The starting design is a 63-residue minibinder that lays its third strand alongside a strand of its target, a Transducin/WD40 repeat-like superfamily protein from flowering plants (Mesangiospermae).

Target: MAMAMEEPRKLRGHKSTATCCIASRDRPGIVLTSGEDGCICWFDLRCKDVQFIIDVGTEPVSSLCFKTGNENILYASCGNEIKSFDVHMLSATSWKPLESYNYNKDEVNQVVCNGRSSFLASADDSGDVKIIDIGQKCLYKTLRAGHTSVSLFRYFAPSRL

Starting binder: LNGPPRSADLDGGRTVFVFPGDPDDPDGDQVVLVIYSDDADPDRPLTPAELAEIRRLAEAAYR

Binder Val32, Val34 and Tyr36 form backbone hydrogen bonds with the target strand at Arg9 and Leu11. Binder Phe17, Leu33 and Ile35 supply hydrophobic packing, while the loop carrying Asp29 and Gln30 meets the target's N-terminal tail. All structures and binding effects here are computed predictions, not measurements.

Does L33F+A58W sacrifice binding strength? Binder Leu33 nestles among target Arg9, Leu11, Val31 and Leu45, and Ala58, on the binder's helix, grazes target Met5. Yes, predicted strength falls sharply. The mutant cannot be placed reliably, but either larger ring might crowd the interface.

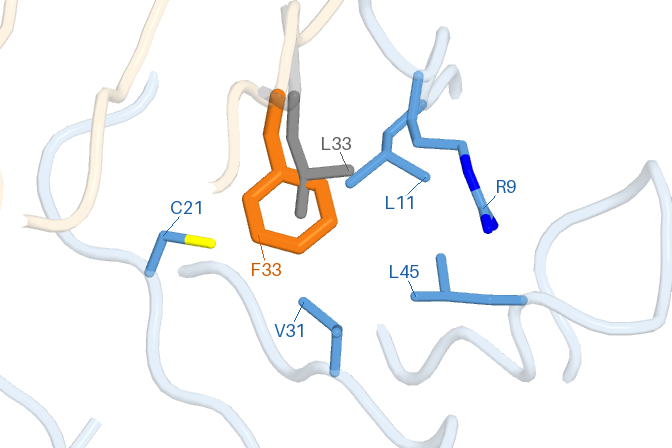
L33F beside target Arg9, Leu11, Val31 and Leu45, with the old side chain gray, the new one orange and target residues blue. Throughout, dashed lines are the polar contacts of just the one model drawn; the description keeps to bonds found in a majority of the models.

True or false: F17S+S37Q changes binding very little? On the binder's second strand, Phe17 covers target Ala18 through Cys21, while binder Ser37 touches target Ser16. False; predicted binding deteriorates greatly. No dependable structure emerges, though losing the broad aromatic surface is a plausible cause.

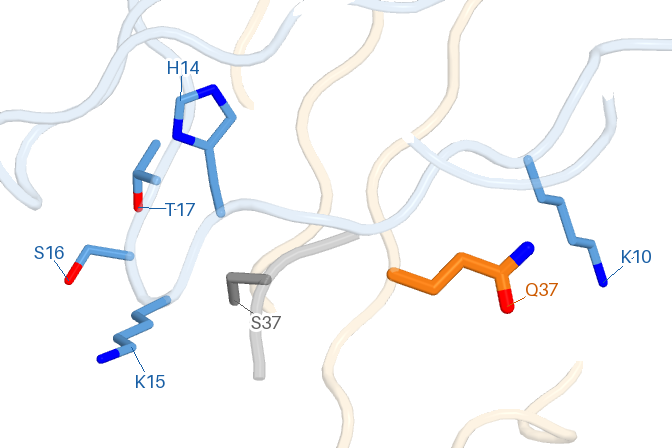
S37Q, overlaid on the parent's pose, near target Lys15, Ser16 and Thr17.

Would ordering F19P+V32M give us a better binder? Binder Phe19 rests on target Cys21 and Ala23, and binder Val32 on target Met5 and Pro8. No, a worse one is predicted. Its placement is uncertain; proline may reshape the loop, or methionine may support the strand less well than valine.

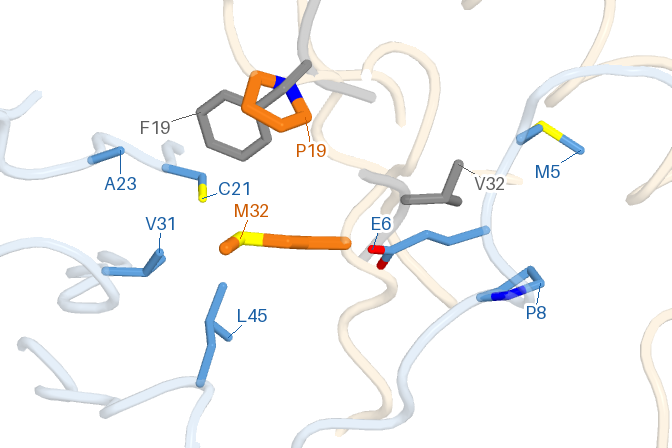
F19P+V32M, overlaid on the parent's pose, with target Met5, Pro8, Cys21 and Ala23.

Where does Y36Q+R55Q stand relative to the parent? Binder Tyr36 lies against target Lys10 and Arg12, and binder Arg55 brushes target Met3. Behind it in predicted binding. The new contacts are unresolved, but glutamine may cover those long basic side chains less well than a ring does.

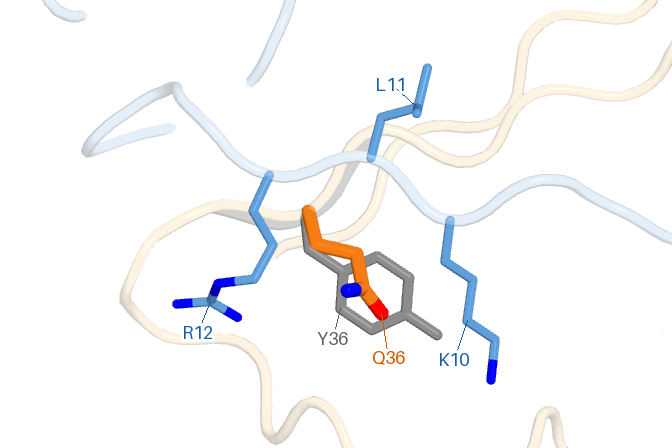
Y36Q beside target Lys10, Leu11 and Arg12.

Does D29R+V32D help or hurt? Binder Asp29 lies along target Ala4, Met5 and Glu6, and binder Val32 meets target Met5 and Pro8. It hurts predicted binding badly. Without a trustworthy pose, we can only suspect the cost of putting a carboxylate against nonpolar side chains.

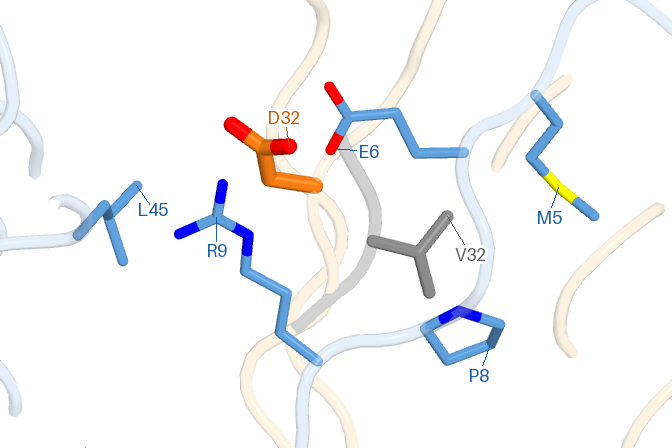
V32D, overlaid on the parent's pose, near target Met5, Pro8 and Arg9.

Is a colleague right to expect poorer binding from D9R+Q30P? Asp9, on the binder's first strand, skims target Thr17, while binder Gln30 forms backbone hydrogen bonds with target Ala4 and Glu6. No, predicted binding is stronger, and this mutant becomes the parent. Binder Arg9 leans on target Thr17 and forms a salt bridge with target Glu36. That may outweigh the backbone bonds lost with proline, which has no amide hydrogen to donate.

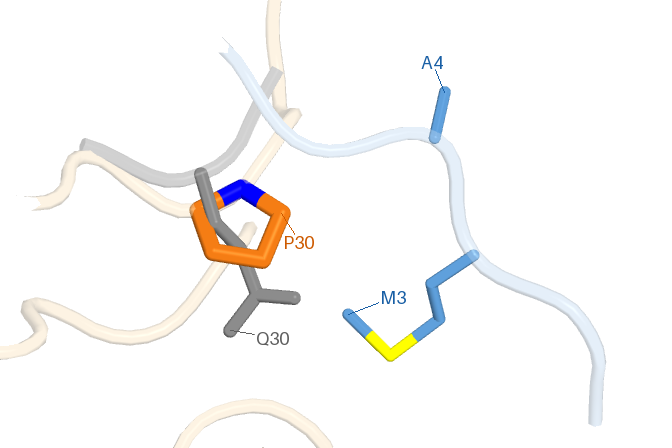
Q30P beside target Met3 and Ala4.

Does L1H+F17L give up binding strength? Binder Leu1 touches target Ala23, and binder Phe17 spans target Ala18 through Cys21. Yes, the predicted loss is large. The binding geometry is unsettled; leucine may be no substitute for a flat ring, though the more polar histidine could also contribute.

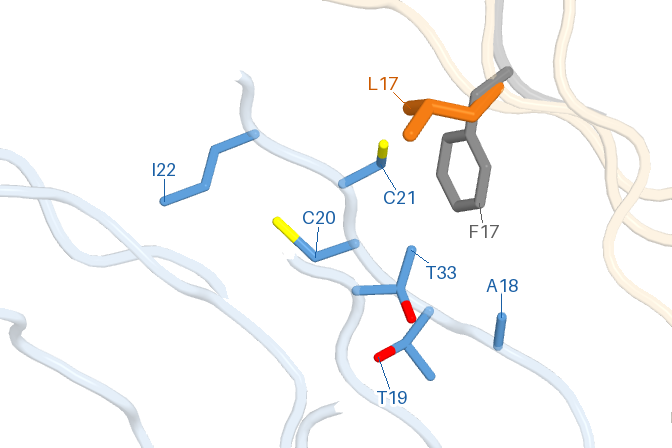
F17L, overlaid on the parent's pose, with target Ala18, Thr19, Cys20 and Cys21.

True or false: D29R+P30Q leaves binding almost unchanged? Binder Asp29 touches target Ala4 and sits near the like charge of target Glu6, while binder Pro30 only skims the tail. False; predicted binding improves, and both mutations are carried forward. The restored glutamine regains its backbone bonds, and the arginine lies against target Met5 and Glu6, hydrogen bonding to the methionine's backbone. Recovered pairing and relief of repulsion may both help.

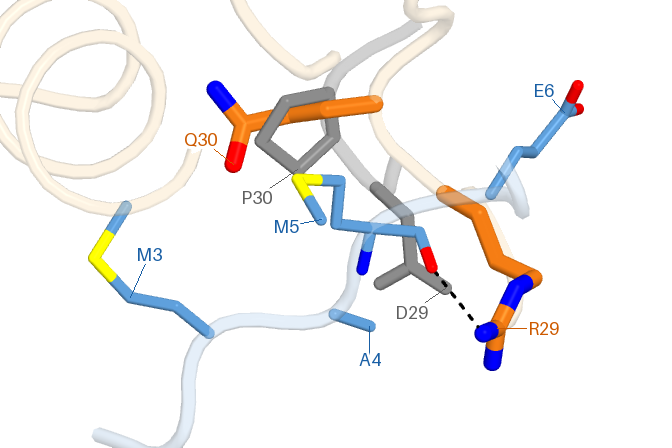
D29R+P30Q along target Met3, Ala4, Met5 and Glu6.

Would ordering G21R+Y62R get us a better binder? Binder Gly21, in a loop, has no lasting target contact, and Tyr62, on the binder's helix, rests on target Met1 and Met3. Yes, a better binder is predicted, and it becomes the parent. Yet binder Arg21 finds no steady partner and Arg62 only grazes target Ala2 and Met3, so the contacts do not explain the gain.

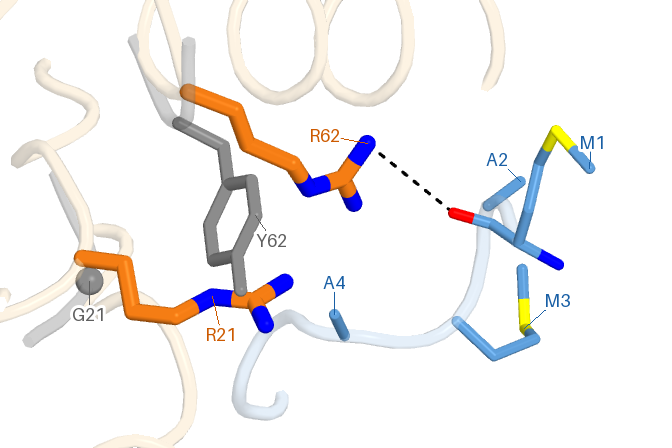
G21R+Y62R shown with target Met1, Ala2, Met3 and Ala4.

Where does R21V+I35N stand against this parent? Binder Arg21 has no regular target partner, whereas binder Ile35 fits against target Leu11, Ala18 and Thr33. Far behind in predicted binding. The valine is equally unengaged, and the asparagine keeps only target Ala18, suggesting that a polar amide suits this largely nonpolar site poorly.

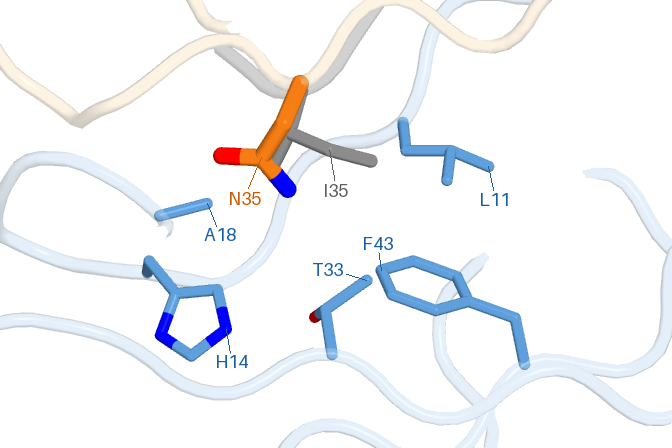
I35N among target Leu11, Ala18 and Thr33.

Does R9E+A58L help or hurt? Binder Arg9 touches target Thr17 and pairs with target Glu36, while binder Ala58 just reaches target Met5. It hurts predicted binding severely. The leucine now presses on that methionine, but binder Gln30 loses its contact there, and the salt bridge disappears. Repulsion between the new glutamate and target Glu36 is one likely factor.

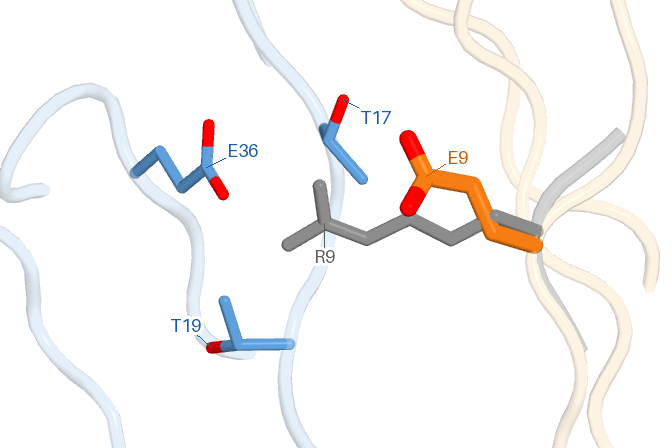
R9E near target Thr17, Thr19 and Glu36.

Does F17D+P42W cost binding strength? Binder Phe17 lies across target Ala18 through Cys21, and binder Pro42, in a loop, lightly touches target Lys10 and Arg12. Yes, a great deal in the prediction. No reliable arrangement is found, but replacing a well-packed ring with a charge probably does harm, whatever the tryptophan contributes.

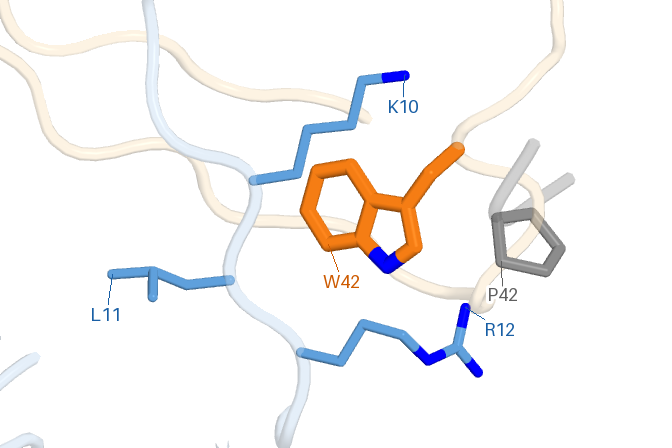
P42W, overlaid on the parent's pose, beside target Lys10, Leu11 and Arg12.

True or false: R6E+S37D makes little difference to binding? Binder Arg6 has no persistent target contact, and binder Ser37 meets target Ser16. True, as predicted, so the parent stays. The aspartate keeps that contact. Binder Arg9 trades its salt bridge for a hydrogen bond to target Thr17, and binder Thr15 and Asp38 lose hydrogen bonds, suggesting some latitude in these polar interactions.

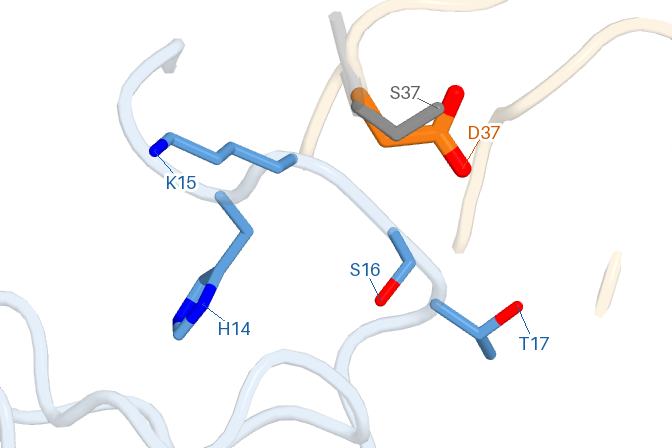
S37D beside target His14, Lys15, Ser16 and Thr17.

Would we get a better binder by ordering I35L+D38P? Binder Ile35 contacts target Leu11, Ala18 and Thr33; binder Asp38 touches target Lys15 and shares a backbone hydrogen bond with target His14. No, we should expect a worse one. Leucine keeps the isoleucine's partners and adds target Phe43, but proline lets go of the target, making the loop change the likelier culprit.

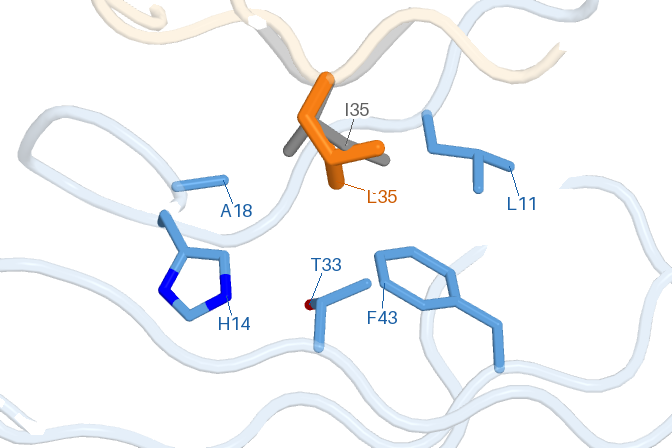
I35L among target Leu11, Ala18, Thr33 and Phe43.

Where does P45E+R62W place relative to the parent? Binder Pro45, in a loop, makes no steady contact, and binder Arg62 brushes target Ala2 and Met3. Level in predicted binding, so neither mutation is kept. The glutamate forms a salt bridge with target Lys10 and the tryptophan settles on target Ala4, contacts perhaps too peripheral to add much.

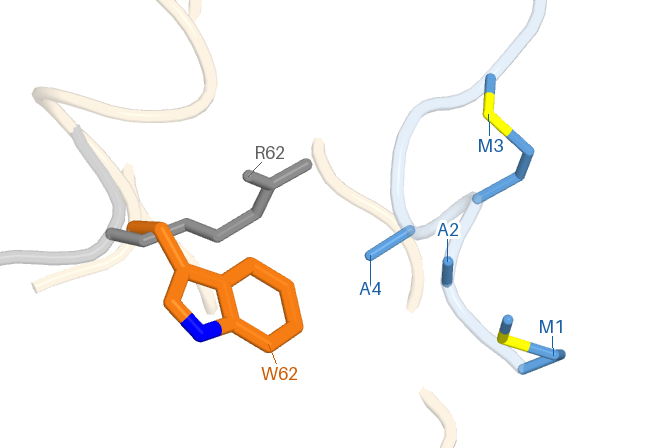
R62W near target Met1, Ala2, Met3 and Ala4.

Does P4L+A58G help or hurt? Binder Pro4 has no consistent target partner, and binder Ala58 skims target Met5. Neither, by prediction, and the parent is retained. The leucine only grazes target Ile22 and the glycine stays at the methionine's edge, so probably little packing is at stake.

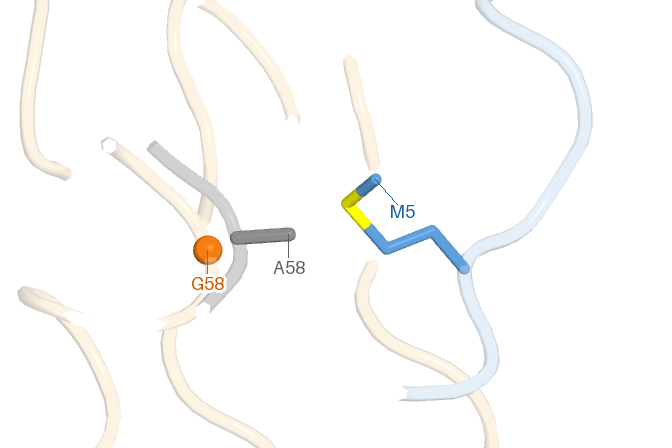
A58G beside target Met5.

Is our colleague right that L1M+Q30P binds more poorly than the parent? Binder Leu1 meets target Ala23, while binder Gln30 leans on target Met5 and pairs with the backbone of target Glu6. Yes, the prediction agrees. The new methionine also reaches target Val31 and Leu45, but proline loses the backbone bond, and both it and binder Arg29 lose target Met5. A looser hold on the tail likely outweighs the extra packing.

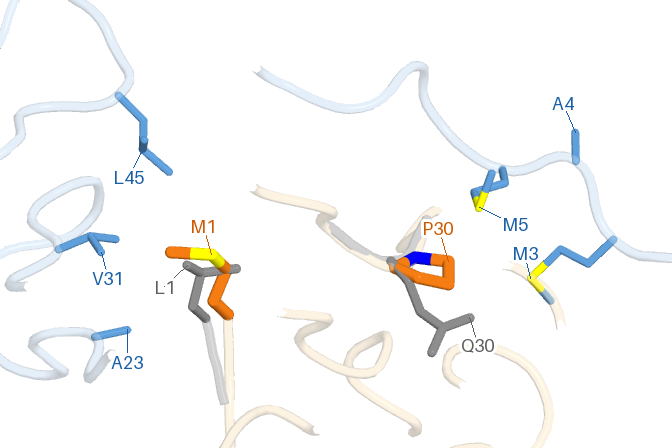
L1M+Q30P with target Ala4, Met5, Ala23, Val31 and Leu45.

Does P5I+E59F sacrifice binding strength? Binder Pro5 sits against target Cys21, and Glu59, on the binder's helix, has no stable target contact. Yes, predicted strength drops. Isoleucine adds target Ile22 and phenylalanine finds no partner, while binder Leu33 loses target Val31. Removing the rigid proline may disturb nearby packing.

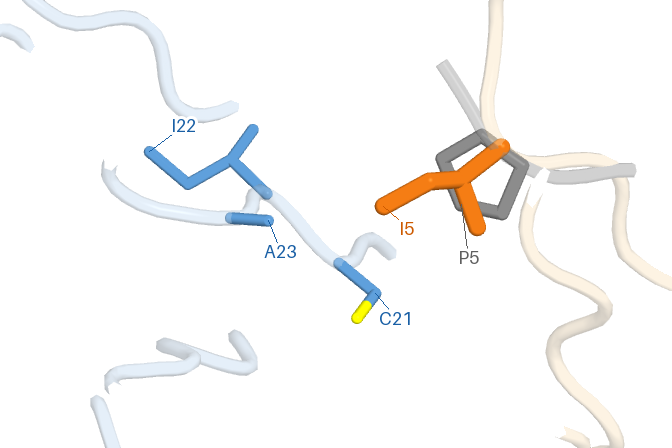
P5I beside target Cys21, Ile22 and Ala23.

The best design overall carries D9R+G21R+D29R+Y62R, with Gln30 restored. Its interface is confidently modelled, and it is predicted to bind far better than the start.

Final binder: LNGPPRSARLDGGRTVFVFPRDPDDPDGRQVVLVIYSDDADPDRPLTPAELAEIRRLAEAARR

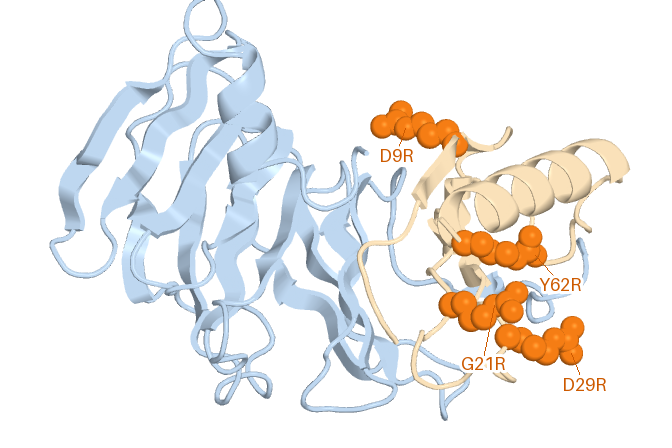
The final complex, with the target pale blue, the binder pale orange and side chains that differ from the start as orange spheres.

What, then, does this target want? The predictions favor a binder strand paired with target Arg9 through Leu11, bearing nonpolar Val32, Leu33 and Ile35 and aromatic Tyr36, with binder Phe17 and Phe19 covering the surface around target Cys21. They favor arginine at binder positions 9 and 29, near target Glu36 and Glu6 respectively, and a backbone able to donate a hydrogen bond at position 30. Binder Arg21 and Arg62 are favored together, for unclear reasons.

The predictions discourage polar replacements in the hydrophobic patch, an acid at binder position 9, and proline at 30 or 38, while extra contacts at the rim bring no assured gain. Because the mutations come in pairs, each single-residue preference remains an inference.